User: What surface does this nanobody cover on its target, a thioredoxin family protein from Actinomycetota?

Target: MRIDLLHVADCPNLVVSRDRVVMALGRAGAAATVHEREVTTPEEAERSGMSGSPTILIDGLDPFRGAGPSLTCRLYRSGDTVEGAPPLDALIEAFTR

Starting nanobody: QVKLQESGGGLVQPGGSLRLSCASSVPISRFNLMGWYRQAPGKQRELVAGITSTGITDYADSVKGRFTISRDDAKNTVFLQMNSLTTEDTAVYYCNAIALERGVYVFYWGQGTQVTVSS

Predicted starting complex, target first:
């Protein structure tokens, strides 16, 4: 399994996203390679599939179904809350499928 | 070269306690995650506990309330306090660390320490 963590320069949610990705991999027991990529242009966002920063791809597919290529901050819903990083439980579920 | 060395394993009776240590040859602030995995005979390696560089912890359901992971950055060491041990906790315990290096997450493993819970 290949995981890509796509982000813009100086993304404020990158540290928490890294933490959640590594914790979710440990919880899922999944064998994976994890790659971080900085995306700097709209053309790169389109080619890479980055739908706002950060974006997680599993084997090239966005499990959270982003709204389309973007260099802006991405929002993730967790119940009644909205945050700038994928929720840990949602990542665990996505890595176990 | 990153080296992880576990210590503190051994034989203990059910209901007893052990404290595992994992010493790193480099500052543990370099790692995004450090943790403990275990593998019992005939079973797959499973996560026991993890701690992030920011101090956020996570535990397997089977050990919640009994085990505590902690870190001491000044000693370059991560600890696992194991209380209320049962025979189901018998396994080789491995220290693990994950670091971002040149855009890729690199996994480091210790050689393991045996924990045996037996009356």
């Amino acid at each position: 399994m290949r995981i890509d963590l796509l982000h813009v320069a100086d993304c404020p949610n990158l540290v928490v996203s890294r933490d959640r990705v590594v914790m979710a991999l440990g919880r899922a027991g999944a064998a994976a390679t994890v790659h971080e990529r900085e995306v700097t242009t709209p053309e790169e966002a389109e080619r890479s599939g980055m739908s706002g920063s950060p974006t997680i791809l599993i084997d090239g597919l966005d499990p959270f179904r982003g709204a389309g290529p973007s260099l802006t901050c991405r929002l993730y819903r967790s119940g009644d809350t909205v945050e700038g990083a994928p929720p840990l439980d949602a990542l665990i579920e996505a890595f176990t499928r | 070269q990153v080296k992880l060395q576990e210590s503190g394993g051994g034989l203990v009776q059910p209901g007893g306690s052990l404290r595992l240590s994992c010493a790193s040859s480099v500052p543990i602030s370099r790692f995004n995650l450090m943790g403990w995995y275990r593998q019992a005979p005939g079973k797959q390696r499973e996560l026991v506990a993890g701690i992030t560089s920011t101090g956020i912890t996570d535990y397997a359901d089977s050990v919640k309330g009994r085990f505590t992971i902690s870190r001491d950055d000044a000693k370059n060491t991560v600890f696992l306090q194991m209380n209320s041990l049962t025979t189901e906790d018998t396994a080789v315990y491995y220290c693990n660390a994950i670091a971002l290096e040149r855009g890729v997450y690199v996994f480091y493993w210790g050689q393991g320490t045996q924990v045996t819970v037996s009356s």

Expert: It covers a helix, from target R18 to R27, and a neighbouring strand carrying V34, H35 and E36. Every structure and binding outcome here is computed, not measured. Numbering is sequential along each chain, with no antibody scheme.

On the helix, binder L33 in CDR1 and I98 in CDR3 meet target V22. In CDR2, T52, I56 and D58 surround target M23, T54 hydrogen-bonds to target D19, and D58 forms a salt bridge with target R27. Along the strand, CDR3 residues G103 and Y105 make backbone hydrogen bonds with target E36 and V34, respectively.

User: What does S53→G + I98→A do?

Expert: Predicted affinity falls, so the starting design remains the current lead. Binder S53 only grazes target D19, while I98 rests against target V22. The candidate has no reliable pose, so lost hydrophobic packing and a looser CDR2 are only possible causes.

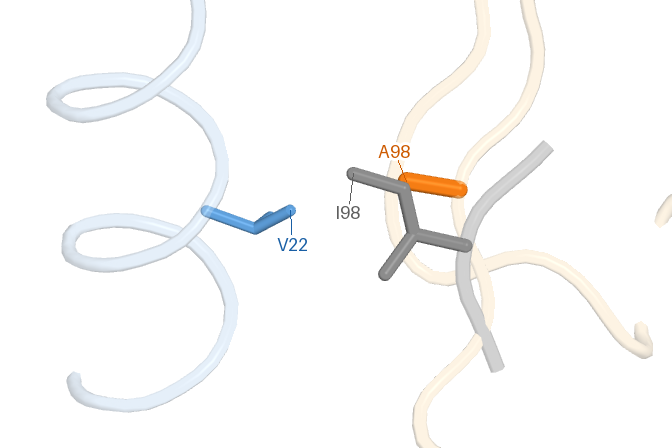
I98→A beside target V22, with old side chains gray, new ones orange and target residues blue. Only one of the repeated predictions is pictured each time, with dashes for its possible hydrogen bonds; only those that persist from model to model count as bonds in the text.

User: And L33→N + I98→V?

Expert: Predicted affinity rises sharply, making this the current lead. Both new side chains still touch target V22, but position 33 leaves target M23, and binder T54 loses its hydrogen bond to target D19. These contacts don't explain the gain, and neither edit can be credited alone.

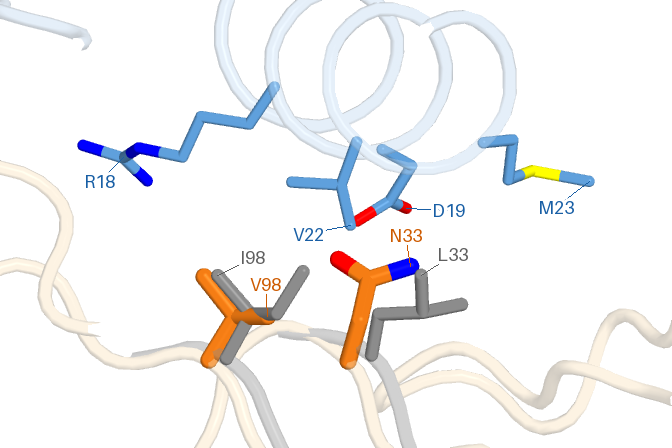
L33→N + I98→V with target R18, D19, V22 and M23.

User: How about T54→S + D58→Y + Y105→F?

Expert: There is a large fall in predicted affinity. Binder S54, like the threonine, hardly reaches target D19. Y58 keeps target M23 but gives up the salt bridge to R27, and F105, lacking a hydroxyl, loses its hydrogen bond and packing with target E36. Both polar losses may contribute.

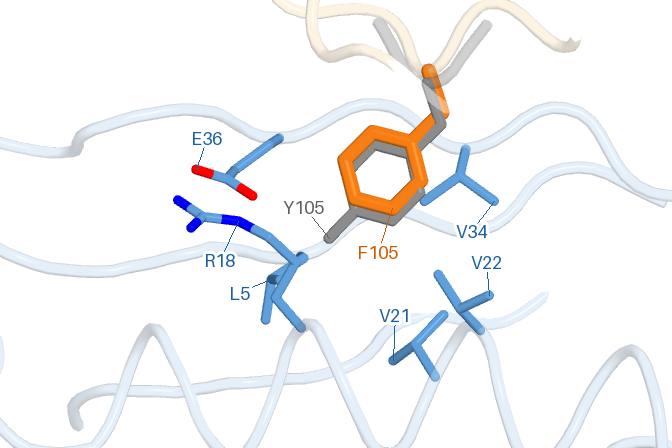
Y105→F among target R18, V22, V34 and E36.

User: What happens with G103→R + Y105→F?

Expert: Predicted affinity falls. Binder R103 preserves the backbone bond to target E36, but F105 again loses hold of that glutamate. A new salt bridge from binder D61 to target R27 apparently doesn't compensate. The missing hydroxyl is a plausible cause, though it isn't isolated.

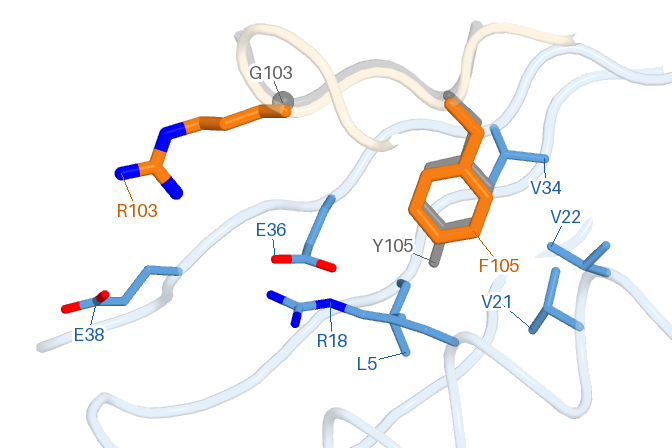
G103→R + Y105→F near target V34, E36 and E38.

User: What about N33→I + G103→K?

Expert: Predicted affinity falls steeply. In the current lead, N33 touches target V22 and G103 pairs with the backbone of target E36. The candidate can't be placed with confidence, leaving unclear which edit does the harm.

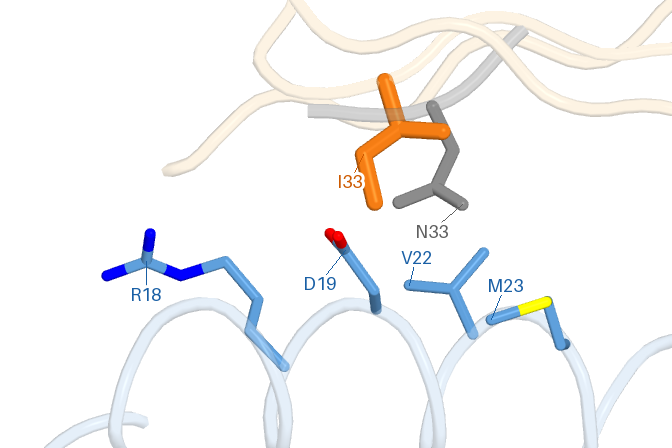
N33→I beside target V22 and M23.

User: And N32→L + N33→F + V104→E?

Expert: Predicted affinity rises, and this candidate becomes the current lead. Binder F33 keeps the contact with target V22, L32 largely withdraws from target R18, and E104 lies against target H35 as the valine does.

Elsewhere, binder T54 regains its hydrogen bond to target D19 and binder I56 settles on M23, while binder Y37 and Y105 lose target G26 and V22, respectively. An aromatic ring may suit this hydrophobic stretch of helix, but the edits share the credit.

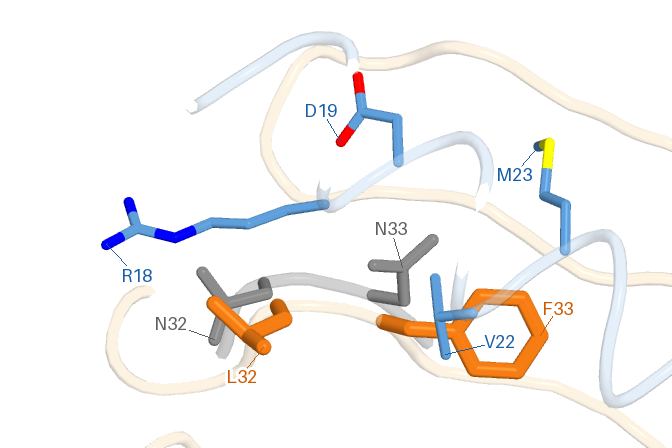
N32→L + N33→F facing target R18, D19, V22 and M23.

User: How does T52→L + I56→T + G103→S fare?

Expert: Predicted affinity holds about level, and the current lead stays. Binder L52 covers target D19 and M23 as before, T56 loses M23, and S103 adds a backbone hydrogen bond with target H35. Binder L32 and F33 pick up target R18 and M23, while binder T54 loses its bond to D19. Gains and losses may cancel.

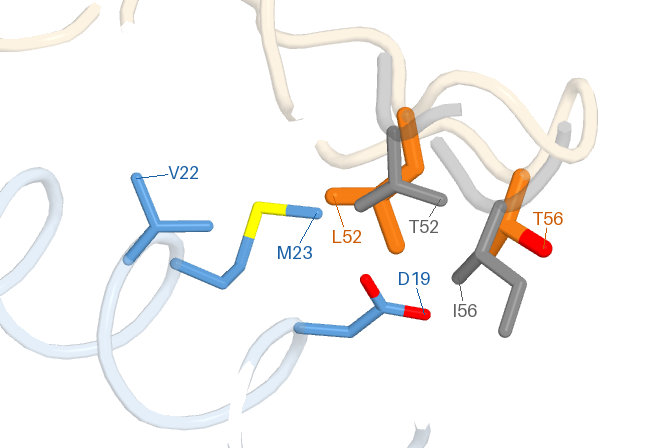
T52→L + I56→T over target D19, V22 and M23.

User: What comes of T52→V + T54→I + L100→H?

Expert: A fall in predicted affinity. Binder H100 adds hydrogen bonds to target R18 and E36, but I54 has no hydroxyl to offer target D19, and binder positions 52 and 56 both lose target M23. The weakened CDR2 contacts seem to outweigh the gains.

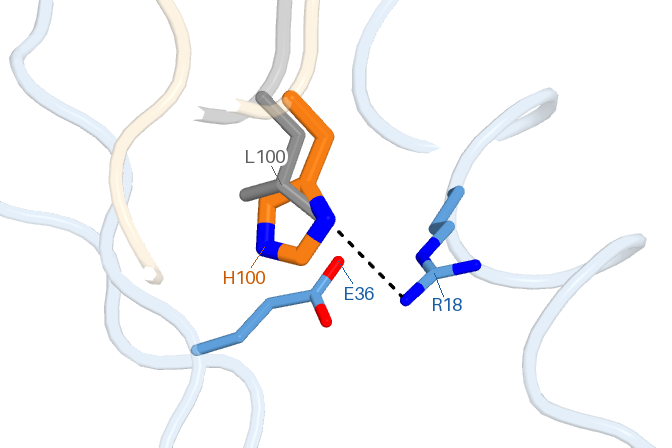
L100→H with target R18 and E36.

User: And S53→R + D58→Q?

Expert: Predicted affinity rises, so both edits enter the current lead. Binder Q58 trades the salt bridge with target R27 for a hydrogen bond to the backbone of target M23, still lying against both residues. Position 53, previously without a steady contact, now puts a positive charge near target R18, which would ordinarily repel it.

Binder L32 and Y105 gain target V22 as V98 slips off it, and binder T54 fits closer against D19. The new bond and packing may outweigh the repulsion.

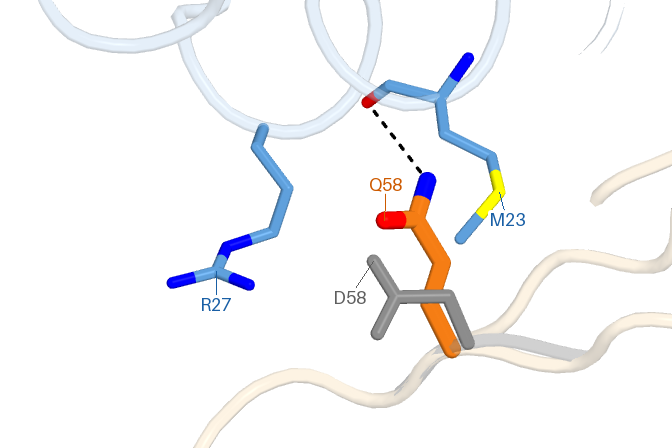
D58→Q beside target M23 and R27.

User: What does F33→N + Y105→V give?

Expert: Predicted affinity falls a long way, and no dependable pose emerges. In the current lead, both binder residues touch target V22, and Y105 also reaches target V34 and E36. Since an earlier lead accommodates N33, the short valine is the likelier cause.

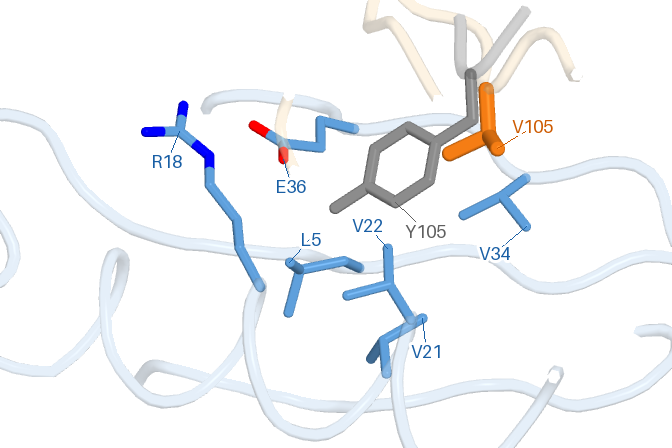
Y105→V, overlaid on the earlier design's pose, with target V22, V34 and E36.

User: And L100→Y + Y105→N?

Expert: Here too predicted affinity falls heavily. The edits replace two binder side chains resting on target E36, and the new pose is uncertain. Asparagine can hydrogen-bond, but probably lacks the reach and surface to span helix and strand.

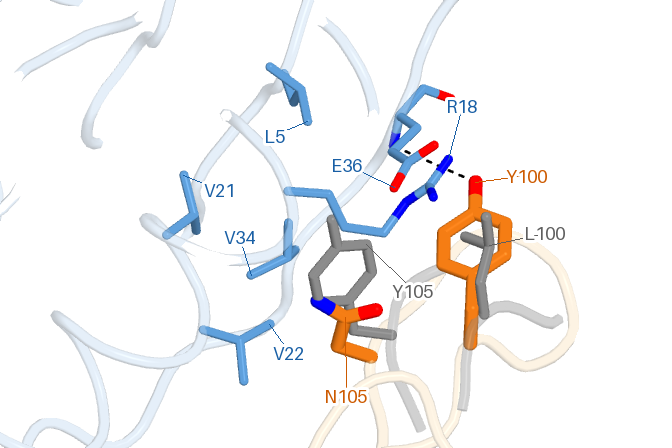
L100→Y + Y105→N near target R18, V22, V34 and E36.

User: How about L32→G + Y105→V + F107→N?

Expert: The fall in predicted affinity is large. Binder L32 and Y105 cover target V22 in the current lead, while F107 only skims target L25 and A32. No trustworthy pose remains, plausibly because so much hydrophobic surface disappears at once.

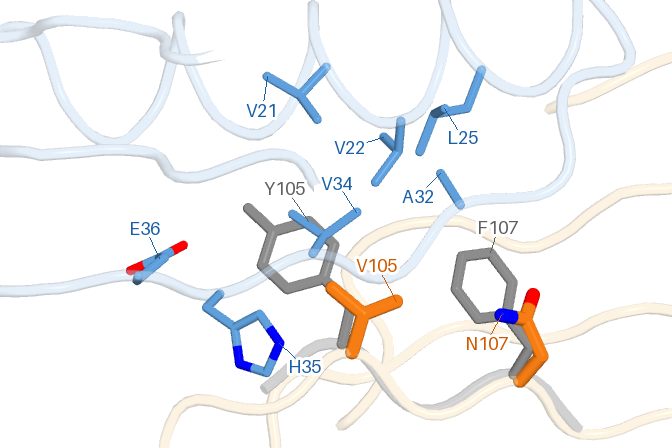
Y105→V + F107→N, overlaid on the earlier design's pose, with target V22, L25, A32 and V34.

User: What happens with F33→L + Q58→D?

Expert: Predicted affinity falls. Binder L33 still touches target V22, and D58 recovers the salt bridge to target R27 at the cost of the bond to M23's backbone. Binder T54 also loses packing against target D19, while binder L47 gains R27. Either reversal could be responsible.

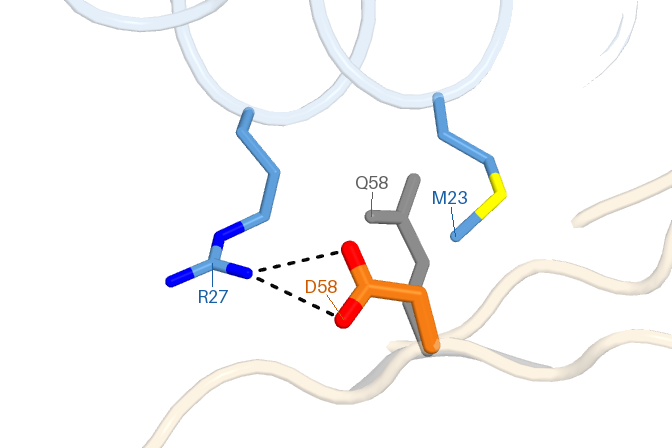
Q58→D with target M23 and R27.

User: And G103→S + Y105→W?

Expert: Predicted affinity is essentially unchanged, so neither edit is kept. Binder S103 retains the backbone bond to target E36. W105 preserves the hydrogen bonds to target V34 and E36, and gains packing on R18 and V21 while losing it on E36. A large ring with a hydrogen-bond donor seems to be what tyrosine and tryptophan both supply.

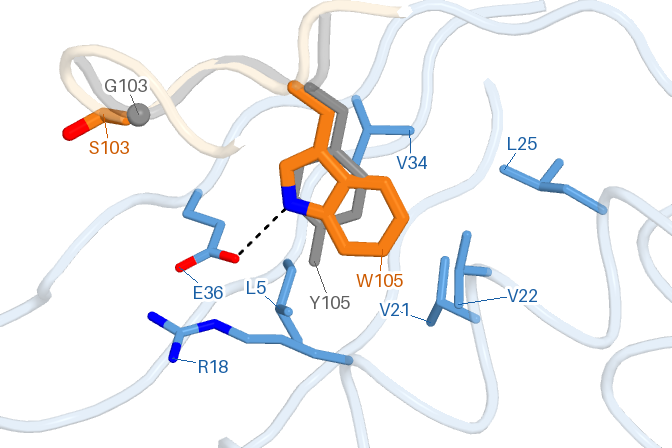
G103→S + Y105→W among target R18, V21, V22, V34 and E36.

User: What about F33→D + L100→F?

Expert: Predicted affinity falls sharply, without a credible pose. In the current lead, F33 meets target V22 and L100 meets target E36. Burying a carboxylate against valine is probably costly, though the bulkier F100 may contribute.

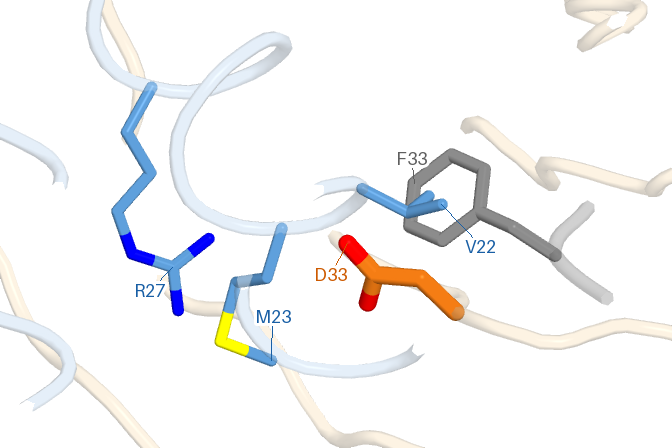
F33→D near target V22, M23 and R27.

User: How does T52→V + I56→T do?

Expert: Predicted affinity barely moves, and the current lead stands. Binder V52 keeps target D19 and M23, and T56 keeps M23, while binder L32 shifts from target V22 to R18. Similar branched shapes appear sufficient here.

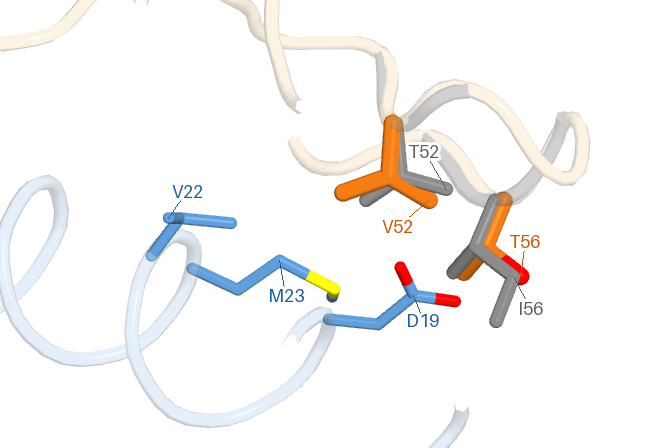
T52→V + I56→T beside target D19, V22 and M23.

User: And Q58→D + V98→I + F107→Q?

Expert: Predicted affinity stays about the same, so the edits aren't carried forward. Binder D58 again swaps the bond to target M23 for the R27 salt bridge, and binder K64 brings a like charge near that arginine. I98 firms up the contact with target V22, while Q107 gives up faint contacts with target L25 and A32. This hints that F33→L drives the earlier fall with Q58→D, unless the other edits compensate here.

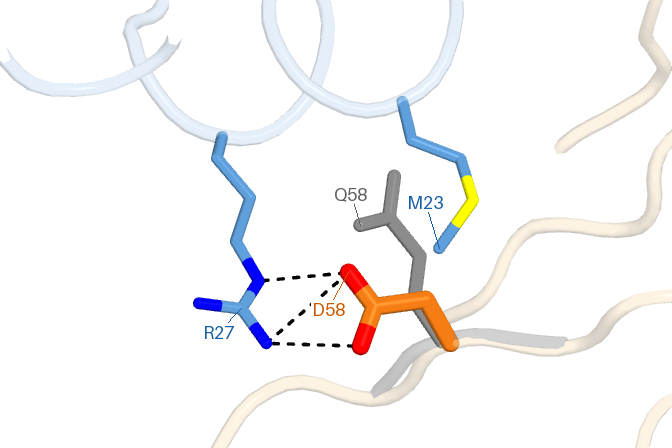
Q58→D alongside target M23 and R27.

User: What does T52→K + I56→M do?

Expert: Predicted affinity falls greatly. Binder position 52 loses target D19 and M23, position 56 loses M23, and the nanobody adopts a different pose. The longer side chains may not fit against the helix, even though lysine could in principle pair with D19.

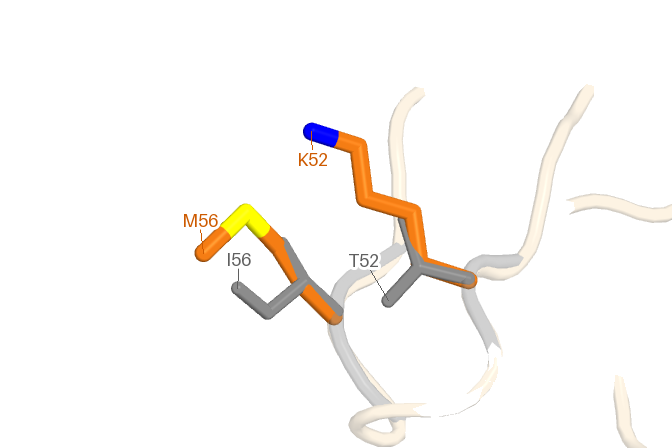
T52→K + I56→M, with the old binder overlaid on the new pose and no target residue near enough to draw.

User: Which design is best overall?

Expert: The one carrying N32→L + L33→F + S53→R + D58→Q + I98→V + V104→E relative to the start. Its predicted affinity is far higher, and its interface is modelled with confidence.

Its sequence is: QVKLQESGGGLVQPGGSLRLSCASSVPISRFLFMGWYRQAPGKQRELVAGITRTGITQYADSVKGRFTISRDDAKNTVFLQMNSLTTEDTAVYYCNAVALERGEYVFYWGQGTQVTVSS

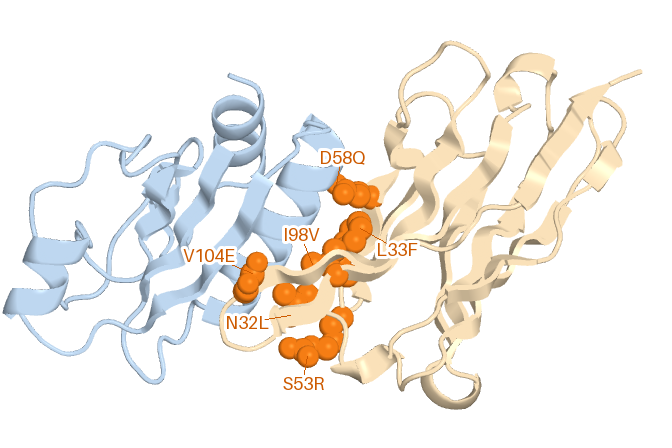
The final complex, with the target pale blue, the binder pale orange and side chains that differ from the start as orange spheres.

User: What does this target want from a binder?

Expert: Along the strand, the predictions favor backbone pairing from binder 103 and 105 to target E36 and V34, with tyrosine or tryptophan at 105 to reach target V22 and donate a hydrogen bond to E36. Binder L100 and E104 flank this pairing, against target E36 and H35.

On the helix, they favor hydrophobic cover for target V22, supplied by binder L32 and F33, although N33 also serves in one setting. Around target D19 and M23, they favor uncharged, branched side chains at binder 52 and 56, and probably threonine at 54. At binder 58, glutamine or aspartate can engage target M23 and R27.

They disfavor small side chains or a ring without a donor at binder 105, a negative charge at 33, and long side chains at 52 and 56. Each of these preferences is inferred from edits made in combination.